# Changing a minibinder against EspC

The target is the excreted virulence factor EspC (Type VII ESX diderm) from Amycolatopsis.

Target sequence: MGDGFKVDLSGLASAAGALGTAAEDARKRAGYLHVGRAGIEFTDGCTLDDLLRGATSDLPLRKLETCIAELADIVEKRQKHLTDQLEYAQHALLNIKTLYARADGQEG

Starting minibinder: QSIIDRVDEELDKYFDDDDKAVKKFKKLIKDPKVRKILNNPDEFDDDEEIEEVTPIIEQMLESFKDLKISEKKKKKN

This is the structural model for those sequences.
Amino acid sequence: MGDGFKVDLSGLASAAGALGTAAEDARKRAGYLHVGRAGIEFTDGCTLDDLLRGATSDLPLRKLETCIAELADIVEKRQKHLTDQLEYAQHALLNIKTLYARADGQEG
Amino acid sequence: QSIIDRVDEELDKYFDDDDKAVKKFKKLIKDPKVRKILNNPDEFDDDEEIEEVTPIIEQMLESFKDLKISEKKKKKN
């Protein structure tokens, strides 16, 4: 019981650590994309958020600018979703580890 | 109409295919992983492809900065 249980707790901790690292990397990528979006100056001083809210005009390139804003928004949302899934999995493994440690009296 | 088709239409409207930034945009949009994600924006599958697509979109955003500079030069009139 004890030796096999302790090996399982170490394995859970290691897997949770790997998920935490992956989540941090995914979060950084979403952040880099967000900063890149903020650095774009659209025609007429529009922001990316203005374009996503439906700011329109007959200016040249406005439809292309709107497409670029939508495109970046889609990808950023998907990248954040991956981050959330990895964090959920990490927290799930840590909760399982805690439950087993309490049952085994190994909380320290 | 898909966002990919709209981008193609707008690029064709204002630029020649010989433009460096246009070539880069069209190459990046034709990537099968990019097209999958852009055509299915509400399908939040847990797949690794988003980690491959995000850098591609970052390149596209950088190319867009160059496109705006080229657009000013290409006012043509």

All structures and binding outcomes here are computed predictions, and none has been tested experimentally.

## Step 1: D47E

The binder's Asp47 sits in a loop and only grazes the target's Arg78. Is D47E expected to keep, gain or lose binding?

It is predicted to keep it. Glu47 reaches the target's Leu82, while nearby contacts are both made and lost, apparently cancelling out. The starting design remains the reference, the best so far.

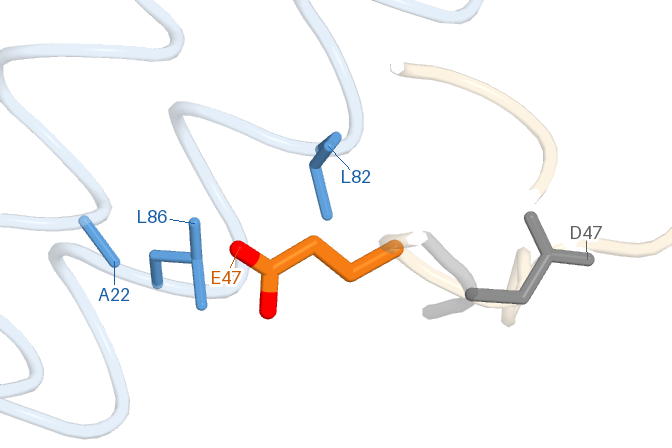
D47E near the target's Ala22, Leu82 and Leu86, with the old binder overlaid on the new pose (old side chain gray, new one orange, target residues blue). These views use one predicted model apiece and draw its polar contacts as dashes; only those that persist from model to model count as bonds in the text.

## Step 2: I50F/T54V

In the binder's fourth helix, Ile50 rests against the target's Val75, Arg78, Gln79 and Leu82. Thr54 touches the target's Leu33 and hydrogen-bonds to its Gln79. Which way, if any, would I50F/T54V move binding?

Downward, in the prediction, so the pair is dropped. Phe50 misses Leu82. Val54 adds a contact with the target's Arg29 but has no hydroxyl to offer Gln79. Either loss could be responsible.

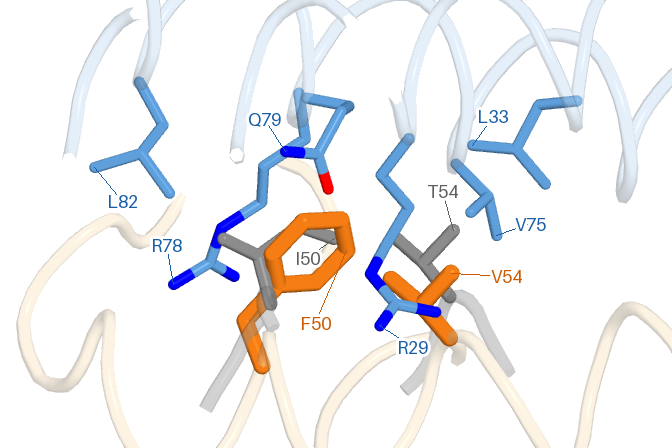
I50F/T54V with the target's Arg29, Leu33, Val75, Arg78, Gln79 and Leu82.

## Step 3: I37L

Ile37, in the binder's third helix, leans on the target's Arg78. How does I37L turn out?

Predicted binding is badly impaired, and the reference stands. The variant cannot be placed reliably on the target. Leucine is the same size as isoleucine but branches farther from the backbone, so shape may matter here, though the contacts offer no explanation.

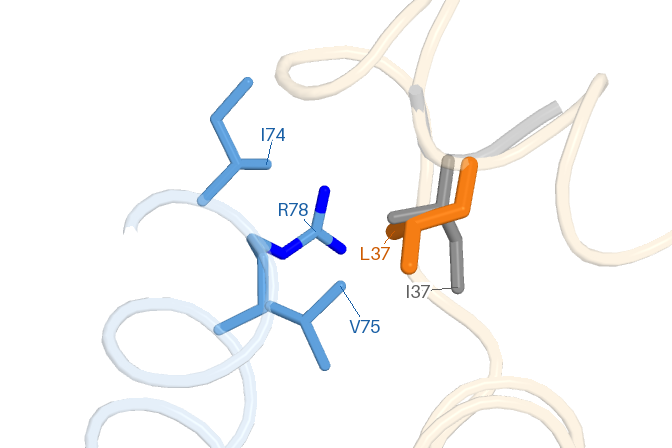
I37L beside the target's Ile74, Val75 and Arg78.

## Step 4: V7I/D45S

Val7, in the binder's first helix, touches the target's Cys67, and the binder's loop residue Asp45 brushes the target's Arg78. What does V7I/D45S do to affinity?

Predicted affinity rises sharply, and this becomes the reference. Ile7 keeps Cys67 and also reaches the target's Leu64 and Ile68, while Ser45 makes no lasting contact. The extra carbon plausibly fills out a hydrophobic patch, but the two changes arrive together, so neither can take the credit alone.

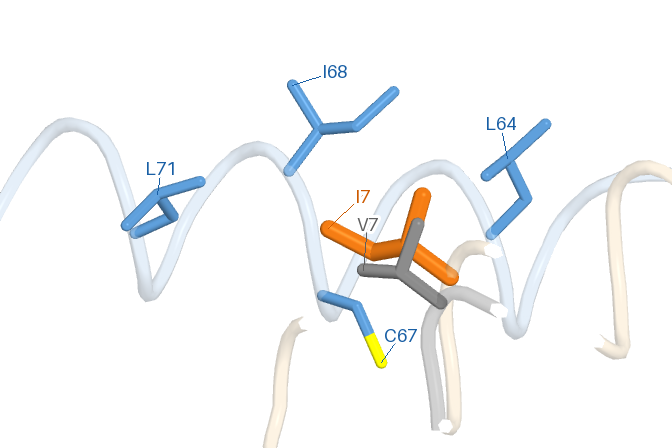
V7I among the target's Leu64, Cys67, Ile68 and Leu71.

## Step 5: D46E

Asp46, in the same binder loop, also only skims the target's Arg78. What should we expect from D46E?

Expect stronger binding, probably, and the change joins V7I/D45S in the reference. Glu46 has no persistent partner on the target, and the binder's Lys65 slips off the target's Ile40. The contacts do not explain the gain.

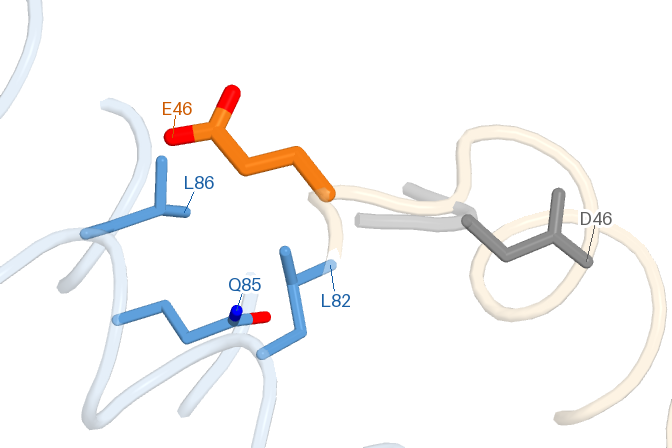
D46E near the target's Leu82, Gln85 and Leu86, with the old binder overlaid on the new pose.

## Step 6: I50M/E51K

The binder's Ile50 nestles among the target's Val75, Arg78, Gln79 and Leu82. Next to it, Glu51 forms a salt bridge with the target's Arg29, hydrogen-bonds to Gln79 and touches Leu82. Is I50M/E51K favourable for binding?

No, it is predicted to be strongly unfavourable and is discarded. The binder docks differently, with Met50 just grazing the target's Leu64 and Lys51 unpartnered. A positive charge facing Arg29 is a likely problem, though the more flexible methionine may contribute.

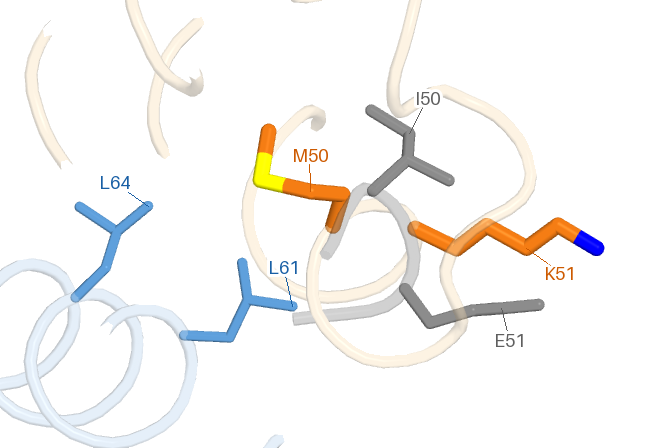
I50M/E51K and the target's Leu61 and Leu64, with the old binder overlaid on the new pose.

## Step 7: K65Y

Lys65, in the binder's fourth helix, makes only glancing contact with the target's Gly39. Would K65Y keep, gain or lose binding?

It is likely to lose a great deal, so lysine stays. Tyr65 finds no stable contact, and farther away the binder's Ile7 loses the target's Ile68. These small shifts do not account for so large a drop.

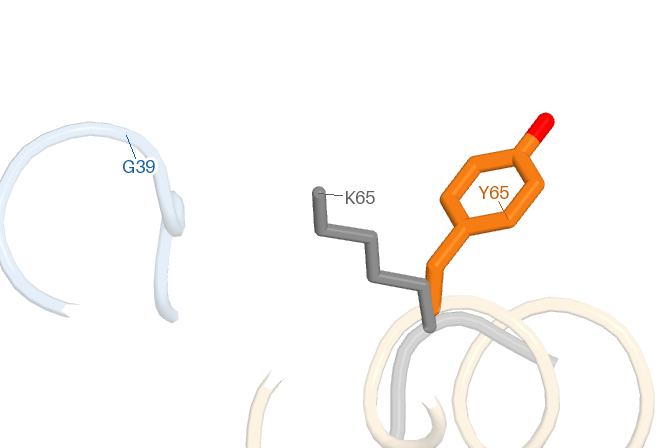
K65Y next to the target's Gly39.

## Step 8: E46D/F64L

The binder's Glu46 has no regular partner on the target. Its Phe64, in the fourth helix, sits among the target's Ile40, Phe42, Leu64 and Ile68. In what direction would E46D/F64L move binding?

Steeply downward, by prediction, with no dependable binding pose, and the pair is set aside. E46D merely restores the step 4 design, which docks well, so suspicion falls on F64L. Leucine is probably too small to span the hydrophobic cluster that the ring covers.

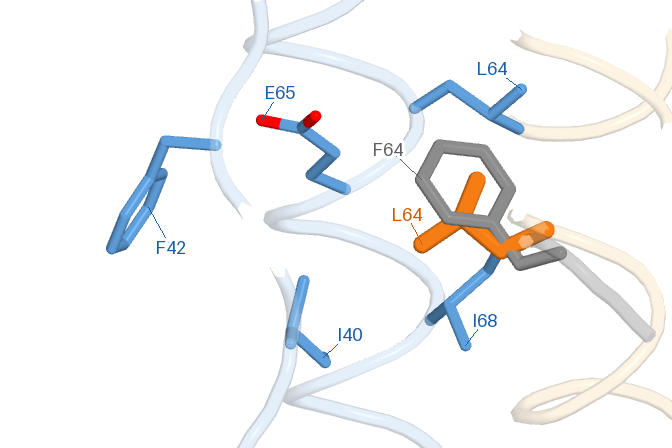
F64L with the target's Ile40, Phe42, Leu64, Glu65 and Ile68.

## Step 9: I3K/S45Y

Ile3, in the binder's first helix, lies against the target's Cys67, Glu70 and Leu71, while the binder's Ser45 has no consistent contact. How would we characterise the outcome of I3K/S45Y?

Modelled binding is severely impaired, and the reference is unchanged. No trustworthy pose emerges. Lysine may bring a charge too close to Leu71, or the bulky tyrosine may disturb the loop, and this step cannot separate the two.

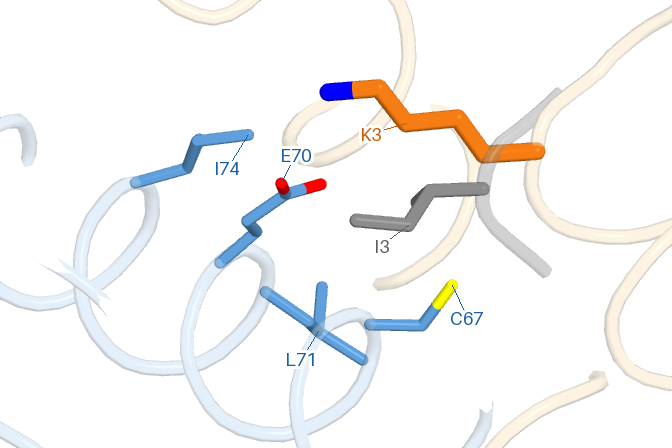
I3K by the target's Cys67, Glu70, Leu71 and Ile74, with the variant overlaid on the earlier design's pose.

## Step 10: R6W/I57V

In the binder's first helix, Arg6 touches the target's Cys67 and forms a salt bridge with its Glu70. In the fourth, Ile57 meets the target's Leu33, Leu71, Ala72 and Val75. How does R6W/I57V affect affinity?

Computed affinity falls sharply, and neither change is kept. Trp6 gives up both partners for the target's Lys63, and the binder's Ile3 loses Glu70 and Leu71. Val57 retains the neighbours isoleucine had. This suggests a loosened first helix, although the smaller valine could also cost something.

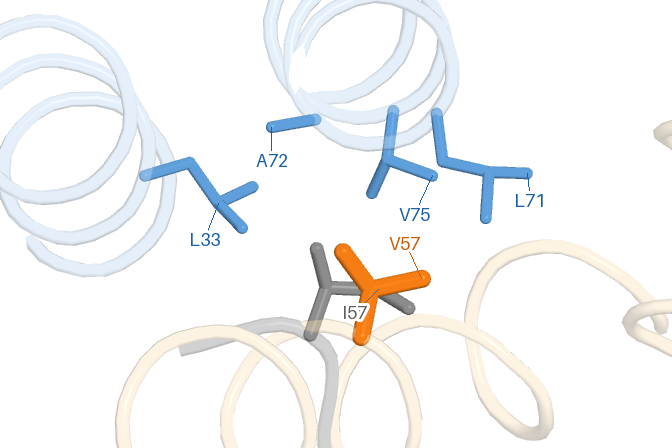
I57V among the target's Leu33, Leu71, Ala72 and Val75.

## Step 11: T54E/F64L

The binder's Thr54 now touches the target's Arg29, Leu33 and Gln79, hydrogen-bonding to the last. Its Phe64 covers the target's Ile40, Phe42, Leu64 and Ile68. What would you expect of T54E/F64L?

Expect much weaker binding, so the reference holds. As in step 8, a variant carrying F64L has no reliable pose. That strengthens the case for the ring and leaves the effect of Glu54 unknown.

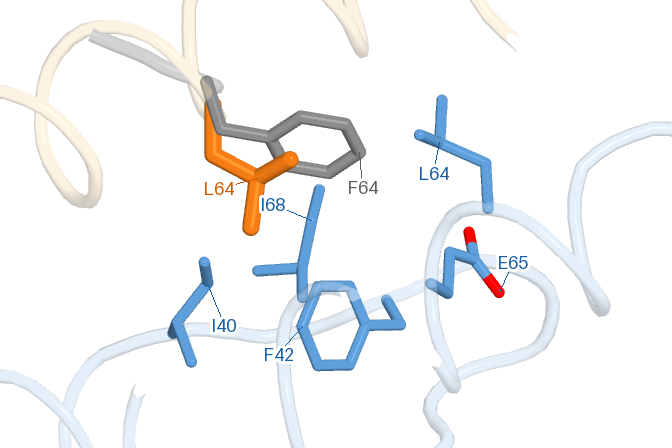
F64L by the target's Ile40, Phe42, Leu64, Glu65 and Ile68, with the variant overlaid on the earlier design's pose.

## Step 12: I57A

The binder's Ile57 fills the space between the target's Leu33, Leu71, Ala72 and Val75. Is I57A a favourable change?

No, the prediction is very unfavourable, and isoleucine stays. Ala57 reaches only Val75, and the binder's hydrogen bonds from Ile37 to Arg78 and from Glu51 to Gln79 disappear. New polar contacts from its Lys68 do not compensate. Alanine probably leaves a cavity in the hydrophobic middle of the interface.

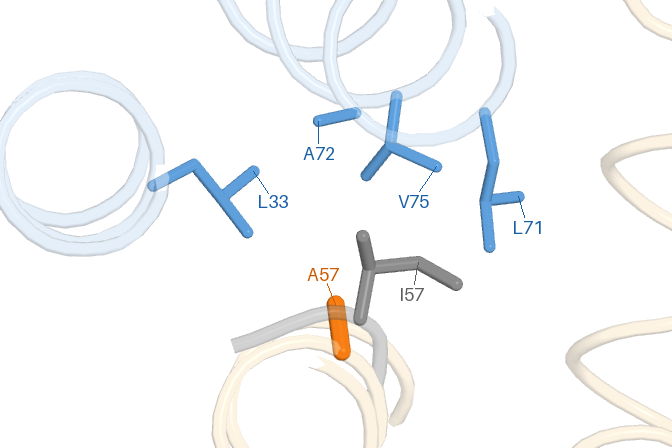
I57A with the target's Leu33, Leu71, Ala72 and Val75.

## Step 13: I37Y/F44Q

The binder's Ile37 rests on the target's Arg78 and makes a backbone hydrogen bond to it. Its loop residue Phe44 lies against the target's His81. Does I37Y/F44Q keep, gain or lose binding?

It is predicted to lose heavily and is not carried forward. Tyr37 preserves both interactions with Arg78, but Gln44 lets go of His81, and the binder's Leu38 loses the target's Ile74. The missing ring at 44 may be the cause, but step 3 suggests that position 37 is sensitive too.

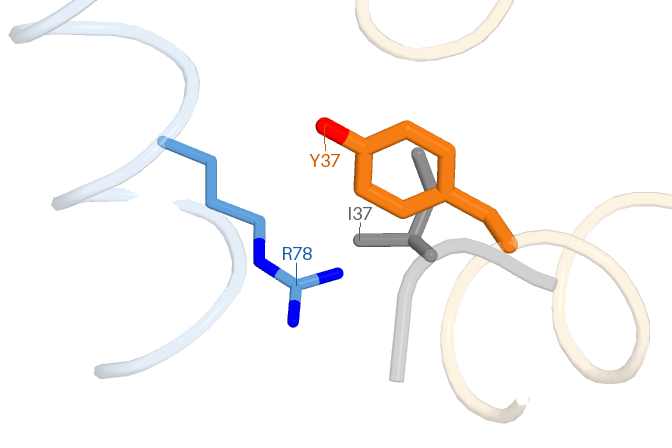
I37Y beside the target's Arg78.

## Step 14: F15Y

Phe15, in the loop after the binder's first helix, contacts the target's Leu61 and Leu64. Where, if anywhere, would F15Y move binding?

Predicted binding stays about where it is, and so does the reference. Tyr15 holds on to Leu61 though not Leu64. The ring apparently still does enough, and the added hydroxyl brings no evident benefit.

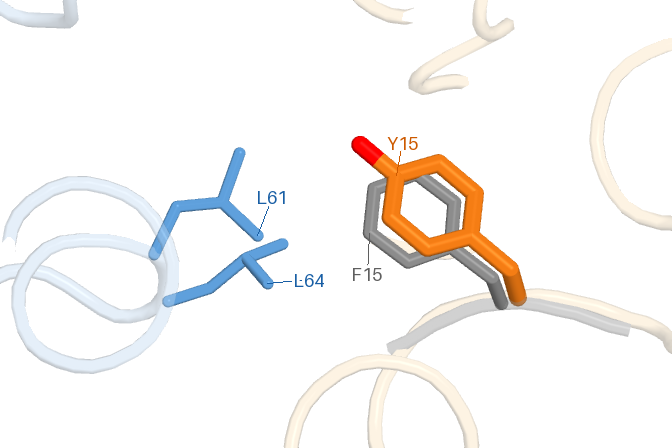
F15Y with the target's Leu61 and Leu64.

## Step 15: F15I

The reference still has Phe15 against the target's Leu61 and Leu64. What is the binding outcome of F15I?

Binding is predicted to be greatly impaired, and phenylalanine stays. Ile15 keeps neither contact, and the binder's Phe64 also loses the target's Leu64. Since tyrosine is tolerated, this position seems to need the reach and flat face of an aromatic ring.

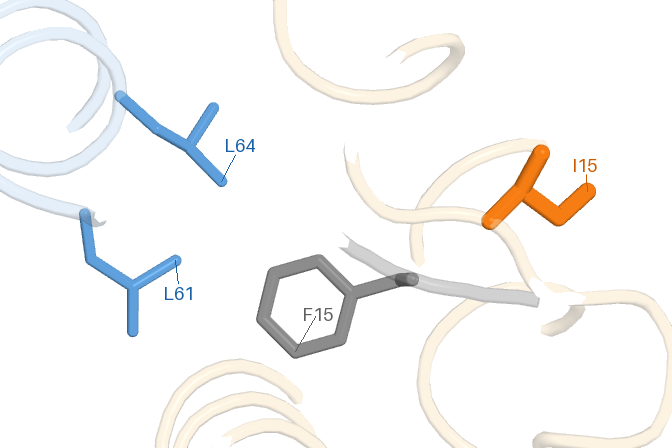
F15I with the target's Leu61 and Leu64.

## Step 16: R6L/E51K

The binder's Arg6 pairs with the target's Glu70 and touches its Cys67. The binder's Glu51 pairs with the target's Arg29 and also engages Gln79 and Leu82. What effect does R6L/E51K have on affinity?

Predicted affinity drops steeply, and the pair is rejected. The binder adopts another pose, in which neither new residue holds a contact. Both salt bridges are gone, so the blame cannot be divided, though the pose also shifts with E51K in step 6.

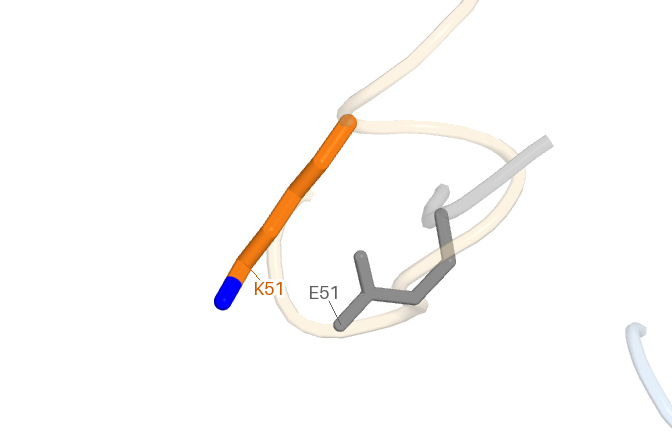
E51K with the old binder overlaid on the new pose, and no target residue close enough to draw.

## What EspC wants from a binder

The best design carries V7I/D45S/D46E. It is predicted to bind far better than the starting design, with a confidently modelled interface.

Final sequence: QSIIDRIDEELDKYFDDDDKAVKKFKKLIKDPKVRKILNNPDEFSEDEEIEEVTPIIEQMLESFKDLKISEKKKKKN

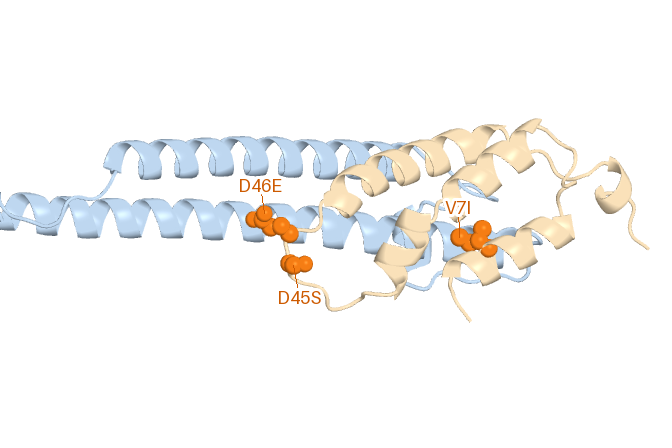
The whole final complex, with the target pale blue, the binder pale orange and the side chains that differ from the start as orange spheres.

The predictions favour well-fitted hydrophobic side chains along the target's helix from Leu61 to Leu82. The binder's Ile57 covers the target's Leu33, Leu71, Ala72 and Val75, and position 15 needs an aromatic ring against the target's Leu61. Phenylalanine appears important at binder position 64, facing the target's Ile40 and Phe42. Isoleucine is preferred at 37, beside the target's Arg78. Isoleucines at 3, 7 and 50 and Phe44 also look worth keeping, though they are changed only in pairs.

Around this core, the predictions favour matched polar partners: the binder's Arg6 with the target's Glu70, Glu51 with Arg29, and Thr54 with Gln79. That evidence also comes from paired changes. The best design has Ser45 and Glu46 in its loop, although neither holds on to the target.

The models argue against shrinking the core side chains, removing the salt bridges or putting a positive charge opposite Arg29. They also warn against assuming that a similar residue or a lightly engaged position is safe to change, as I37L and K65Y show.